The target is urease subunit gamma from Yersinia rohdei: MQLTPREVEKLMIYTLSDVAFKRKARGLKLNYPEAVSIITVTALEGARDGKSLEDVMKEASKVLTKDDVMEGVADLIPNVQVEAIFTDGSRLVTVHDPIK

The starting binder is a nanobody, numbered sequentially rather than by an antibody scheme: DVQLVESGGGLVQPGGSLRLSCAASGRTFSSNASGWFRQAPGKEREFIGAISLMSIIRYYALSEYGRFTISRDNSKNTLYLQMNSLRPEDTAVYYCAANGDFGLRLRSEADYWGQGTLVTVSS

The site combines a helical face with the edge of a β-sheet. Binder I56, R58 and Y60 pair backbone to backbone with target E83, Q81 and N79. CDR2 also surrounds target E9 with hydrogen bonds, from the S52 side chain and the backbone of L53, M54 and I56, while CDR3 reaches target P33 and L76. All structures and effects on binding described here are computational predictions, not experimental measurements. Each variant is compared with the baseline, the best design up to that point.

## Variant 1: CDR2

S52G, I56W and I57P together are strongly disfavored by the calculation, and no reliable complex emerges. In the baseline, S52 hydrogen-bonds to target E9, I56 lies against target R6, E9, K10 and I13, and I57 against target I13 and T40. Glycine removes the hydroxyl, tryptophan adds much bulk, and proline may distort the paired strand. Any of these could be responsible.

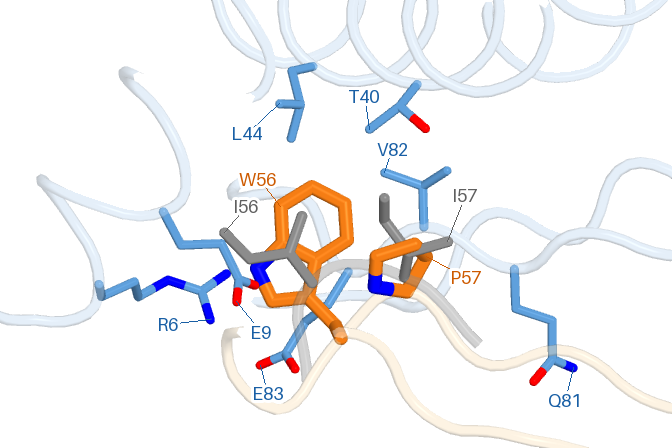
I56W and I57P overlaid on the baseline pose near target R6, E9, T40 and E83, with old side chains gray, new ones orange and target residues blue. These views use one predicted model apiece and draw its polar contacts as dashes; the discussion ignores those that don't recur across predictions.

## Variant 2: positions 54, 57 and 104

M54F, I57L and L104K give a far poorer predicted binder, with no dependable pose. All replace side chains that pack in the baseline: M54 on target P5, R6 and E9, I57 on target I13 and T40, and L104 on target P33. Altered shape or the new charge could disturb that fit, but their effects cannot be separated.

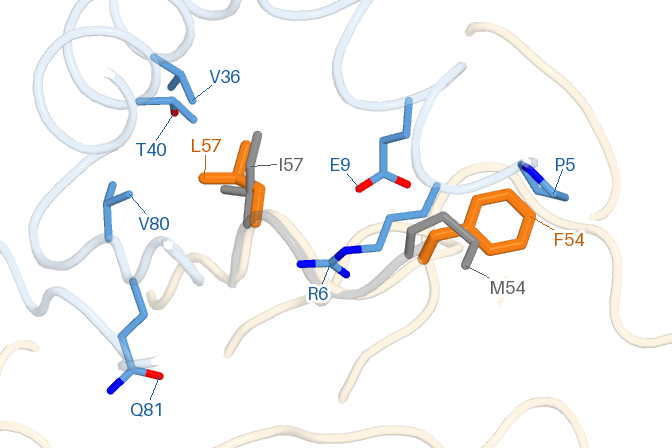
M54F and I57L with target P5, R6, E9, V36 and T40.

## Variant 3: positions 57, 58 and 107

With I57W, R58K and R107L, the design scores far below the baseline and cannot be placed with confidence. Tryptophan may be too large for the space I57 occupies beside target I13 and T40. However, the mutations also change R58, which pairs with target Q81, and R107, which rests on target L76.

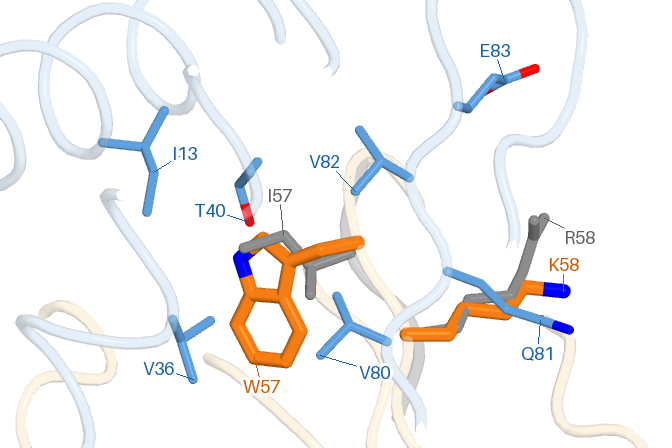
I57W and R58K with target I13, V36, T40 and Q81.

## Variant 4: position 103

G103F is expected to enhance affinity. This CDR3 glycine makes no persistent contact, whereas phenylalanine packs against target L16, P33 and V36. Covering that hydrophobic patch on the helices is the likely source of the gain. G103F is carried forward.

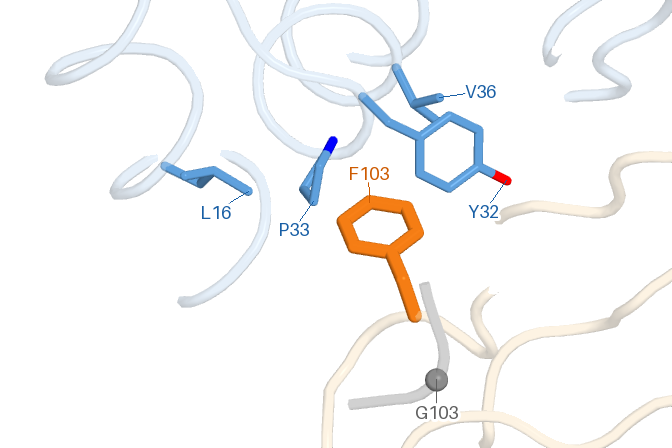
G103F with target L16, Y32, P33 and V36.

## Variant 5: lysine at 58

R58K underperforms the new baseline in silico. Lysine keeps both the positive charge and the backbone pairing with target Q81, so the contacts do not explain the preference for arginine.

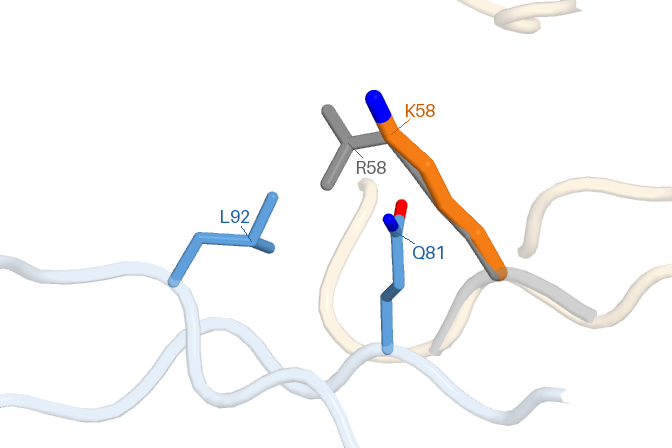
R58K with target Q81 and L92.

## Variant 6: proline at 58

R58P is expected to reduce affinity sharply, and the model finds no convincing pose. R58 pairs with target Q81 through its backbone. Proline has no amide hydrogen and fits poorly within a β-strand, so it probably breaks the pairing that lysine preserves.

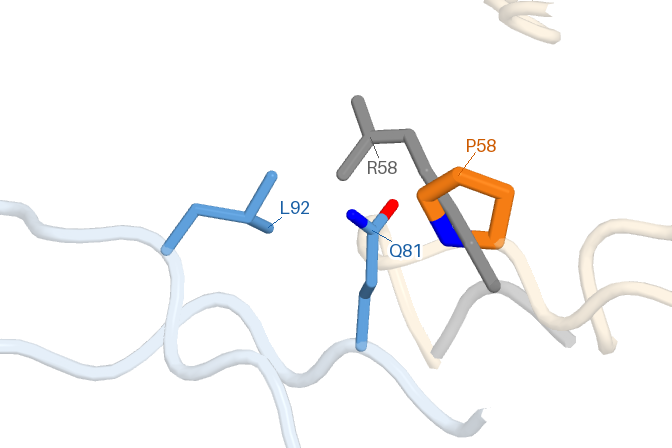
R58P overlaid on the baseline pose beside target Q81 and L92.

## Variant 7: positions 58, 102 and 103

R58Q with F102Y and F103L is strongly disfavored by the calculation. Q58 keeps the pairing with target Q81 and adds packing there. In CDR3, though, F102 touches target E9, M12 and I13 while Y102 retains only M12, and L103 loses the hydrophobic patch. Binder Y60 also stops pairing with target N79. Losing the F103 ring is a plausible contributor, given variant 4.

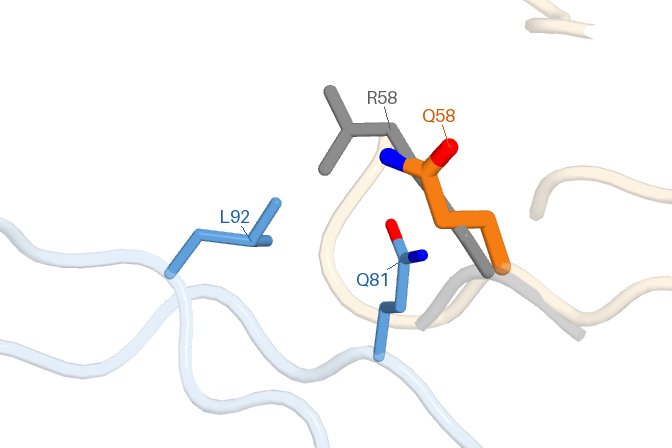
R58Q with target Q81 and L92.

## Variant 8: positions 101, 102 and 107

D101G, F102Y and R107V make a better predicted binder. Positions 101 and 107 have no lasting contact in either the baseline or the variant, and Y102 again keeps only target M12. The new contacts lie elsewhere: binder R105 packs against target Y32 and bonds to it through its backbone, while binder Y59 shifts from target Y32 to V80. CDR3 may be settling differently, though no single mutation can take the credit. All three join the baseline.

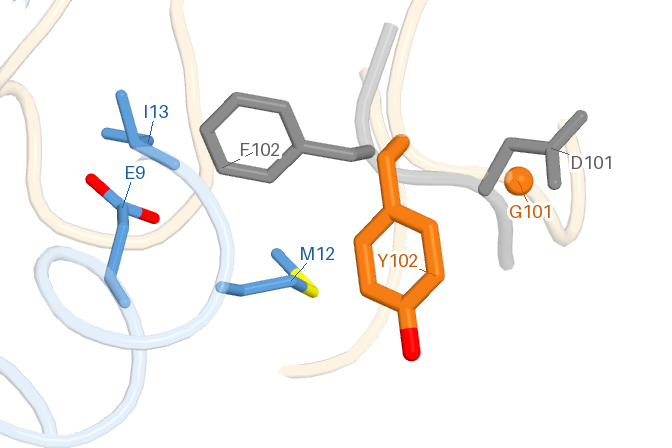
F102Y and D101G with target E9, M12 and I13.

## Variant 9: positions 53, 55 and 57

Combining L53R, S55H and I57Q gives a design that scores far below the baseline. New hydrogen bonds do form, from H55 to target E83 and from Q57 to target T40. But Q57 lacks isoleucine's contact with target V36, and binder F103 loses target L16 and Y32. The polar gains may not repay the lost packing, and L53R may carry its own cost.

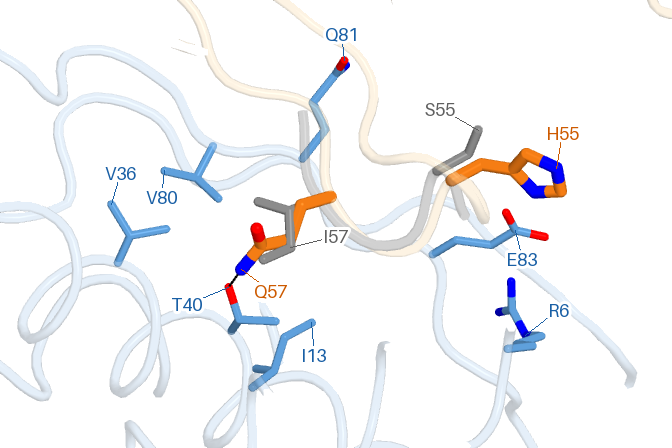
I57Q and S55H with target I13, V36, T40 and E83.

## Variant 10: position 59

Y59Q leaves predicted affinity about unchanged. Tyrosine's packing on target V80 gives way to a glutamine hydrogen bond with target Y32, and neighboring binder Y60 loses some packing on the target strand. The exchange appears roughly even, and the baseline keeps Y59.

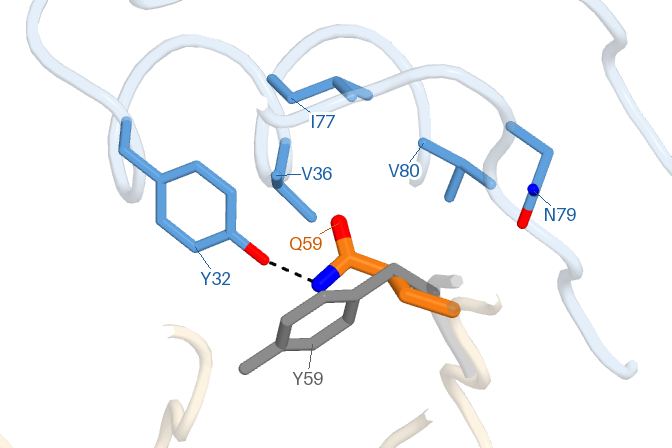
Y59Q with target Y32, N79 and V80.

## Variant 11: positions 54, 59 and 102

M54W, Y59W and Y102Q are disfavored as a set. W54 keeps methionine's contacts, but the backbone of binder I56 loses its bond to target E9. W59 only grazes target V80, and Q102 only grazes target M12, where the tyrosines both pack. Looser contact at several places probably adds up.

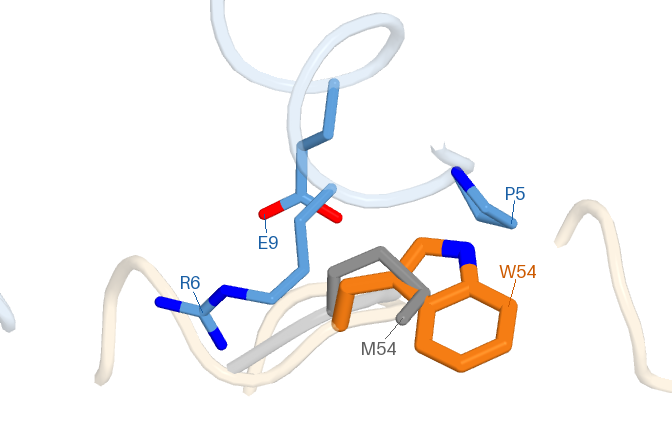
M54W with target P5, R6 and E9.

## Variant 12: position 53

On its own, L53R scores below the baseline. Either residue bonds to target E9 through its backbone, so the contacts offer no explanation. A positive charge near this glutamate evidently does not guarantee a predicted gain.

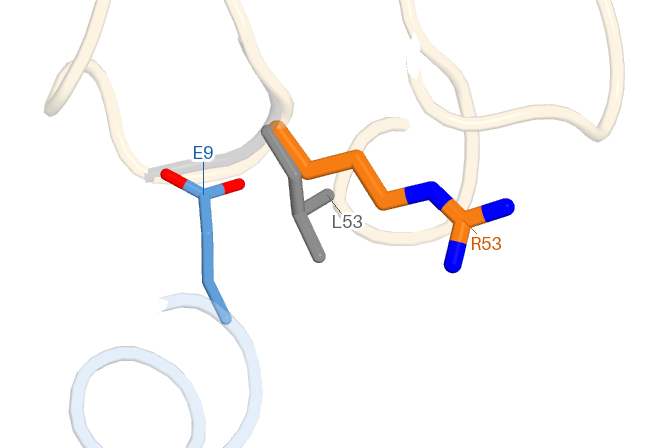
L53R with target E9.

## Variant 13: position 104

L104D is expected to cause a large drop in affinity. Leucine only brushes target Y32 here, and aspartate makes no stable contact, but the neighbors suffer. Binder F103 loses target Y32 and V36, and binder R105 loses its backbone bond to target Y32. A carboxylate beside this hydrophobic patch may prefer solvent and pull the loop out of position.

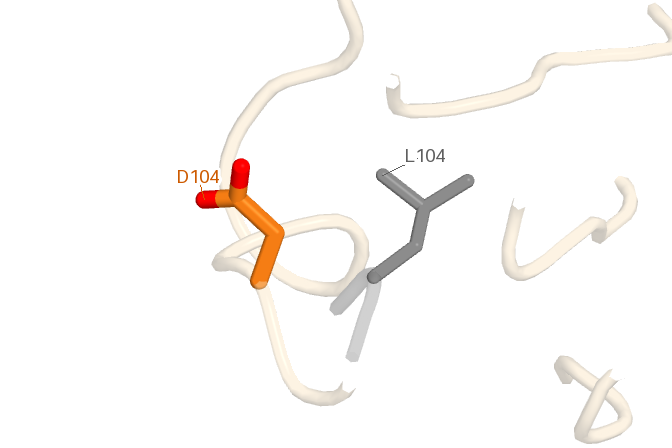
L104D with the old binder overlaid on the new pose, and no target residue near enough to draw.

## Variant 14: position 54

M54F alone yields a poorer predicted binder. The ring keeps the contacts with target P5, R6 and E9, and binder Y102 even gains contacts with target E9 and I13. As in the variant containing M54W, however, binder I56 loses its backbone bond to target E9. Flexible methionine may suit this turn better than a rigid aromatic.

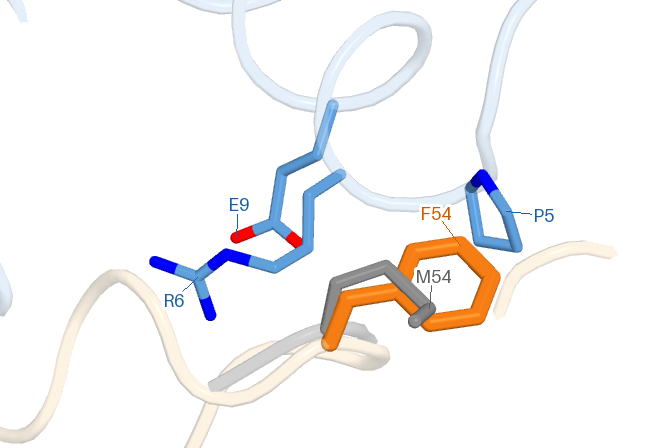
M54F with target P5, R6 and E9.

## Variant 15: positions 56 and 105

I56E with R105K underperforms badly in silico, leaving no trustworthy pose. Glutamate would put a negative charge where I56 packs against target E9 and I13, which is probably costly despite nearby target R6 and K10. Lysine may also fail to reproduce the way R105 lies against target Y32 and L76 and bonds to the latter's backbone.

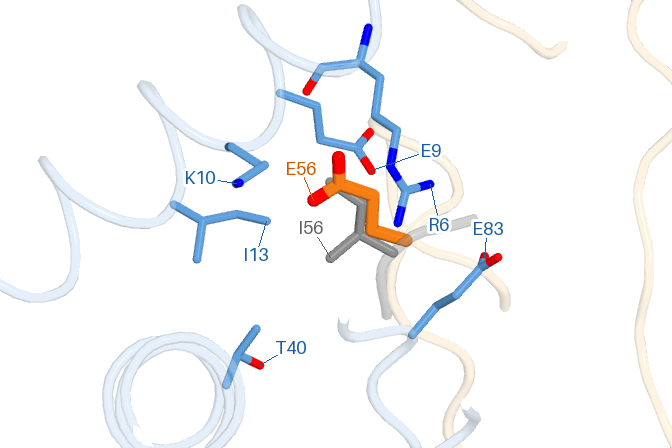
I56E overlaid on the baseline pose among target R6, E9, K10 and I13.

## Variant 16: positions 102, 103 and 106

Y102L, F103L and L106G together score far below the baseline. L102 trades target M12 for E9 and I13. L103 stays on the patch but no longer reaches target L16, and G106 gives up a marginal contact with target L76. Binder R105 and E109 also lose interactions with target Y32, suggesting that the smaller side chains leave CDR3 less well seated.

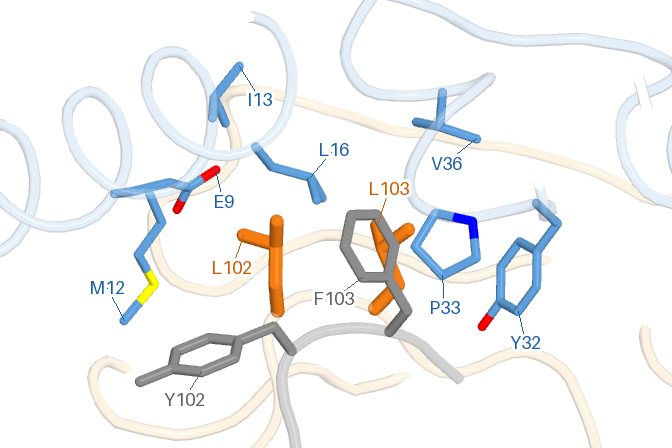
F103L and Y102L with target E9, M12, I13, L16, Y32, P33 and V36.

## Variant 17: positions 52 and 103

Pairing S52Y with F103I is heavily disfavored, and the binding mode becomes uncertain. Tyrosine is probably too long to replace serine's hydrogen bond to target E9. Isoleucine is unlikely to span target L16, Y32, P33 and V36 as the ring does. Either change might account for the result.

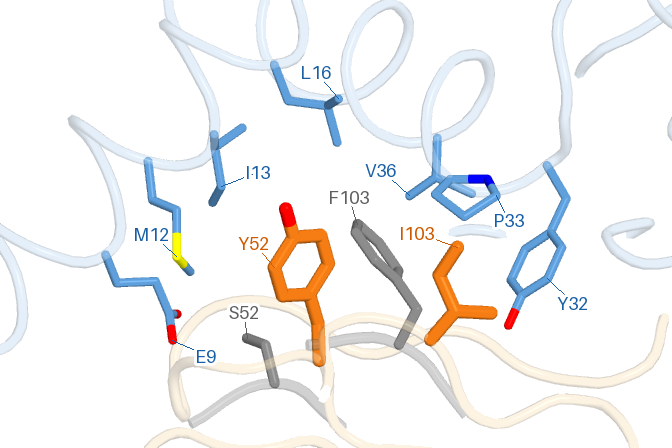
F103I and S52Y overlaid on the baseline pose near target E9, L16, Y32, P33 and V36.

## Variant 18: positions 34 and 102

S34M with Y102L is favored by the calculation. Where tyrosine packs only on target M12, leucine meets target E9, M12 and I13. Binder S31 and L62 gain packing on target M12 and P78, although binder I56 loses its bond to target E9, Y59 leaves target V80, and Y60 bonds differently to target N79. M34, in CDR1, has no sustained target contact but could act indirectly. Leucine's fit is a reasonable explanation, though it is not tested alone. Both mutations are kept.

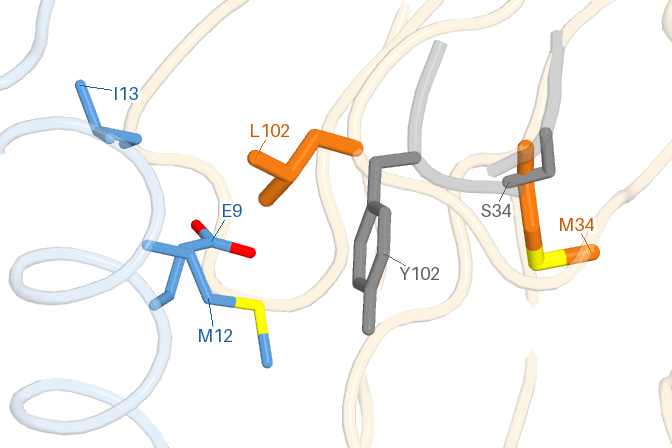
Y102L and S34M with target E9, M12 and I13.

## The resulting design

Variant 18 is the best overall. It carries S34M, D101G, F102L, G103F and R107V relative to the start, and is a far better predicted binder with a confidently modelled interface.

Its sequence is: DVQLVESGGGLVQPGGSLRLSCAASGRTFSSNAMGWFRQAPGKEREFIGAISLMSIIRYYALSEYGRFTISRDNSKNTLYLQMNSLRPEDTAVYYCAANGGLFLRLVSEADYWGQGTLVTVSS

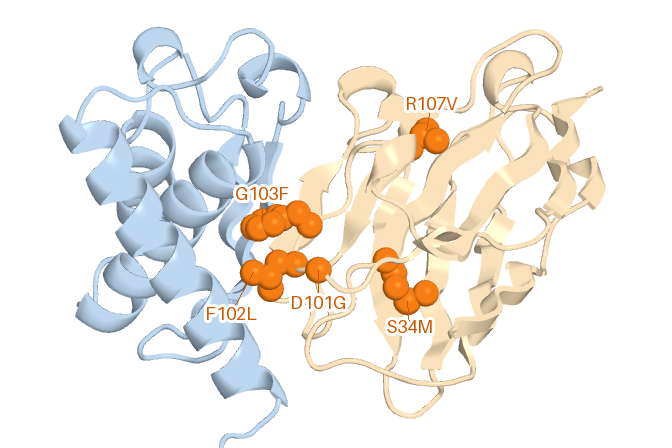
The final complex, with the target pale blue, the binder pale orange and side chains that differ from the start as orange spheres.

## What the target wants

The predictions favor a CDR2 that pairs with the target strand at Q81 and E83 while wrapping target E9 in hydrogen bonds. The best design does this with a small hydroxyl at binder position 52, flexible methionine at 54 and isoleucines at 56 and 57, although 52, 56 and 57 are varied only in combinations. Binder L53 is preferred to arginine and R58 to lysine, while position 59 tolerates glutamine.

In CDR3, the clearest preference is phenylalanine at 103, covering target L16, Y32, P33 and V36. Around it, the favored arrangement has leucine at 102 against target E9, M12 and I13, leucine at 104, and arginine at 105 bridging target Y32 and L76.

The calculations argue against proline in the paired strand, aromatics at 54 and aspartate at 104. Less directly, they also disfavor bulky or polar replacements at 56 and 57 and smaller side chains at 103. An added hydrogen bond appears to be a poor trade when it costs hydrophobic packing on the target's helices.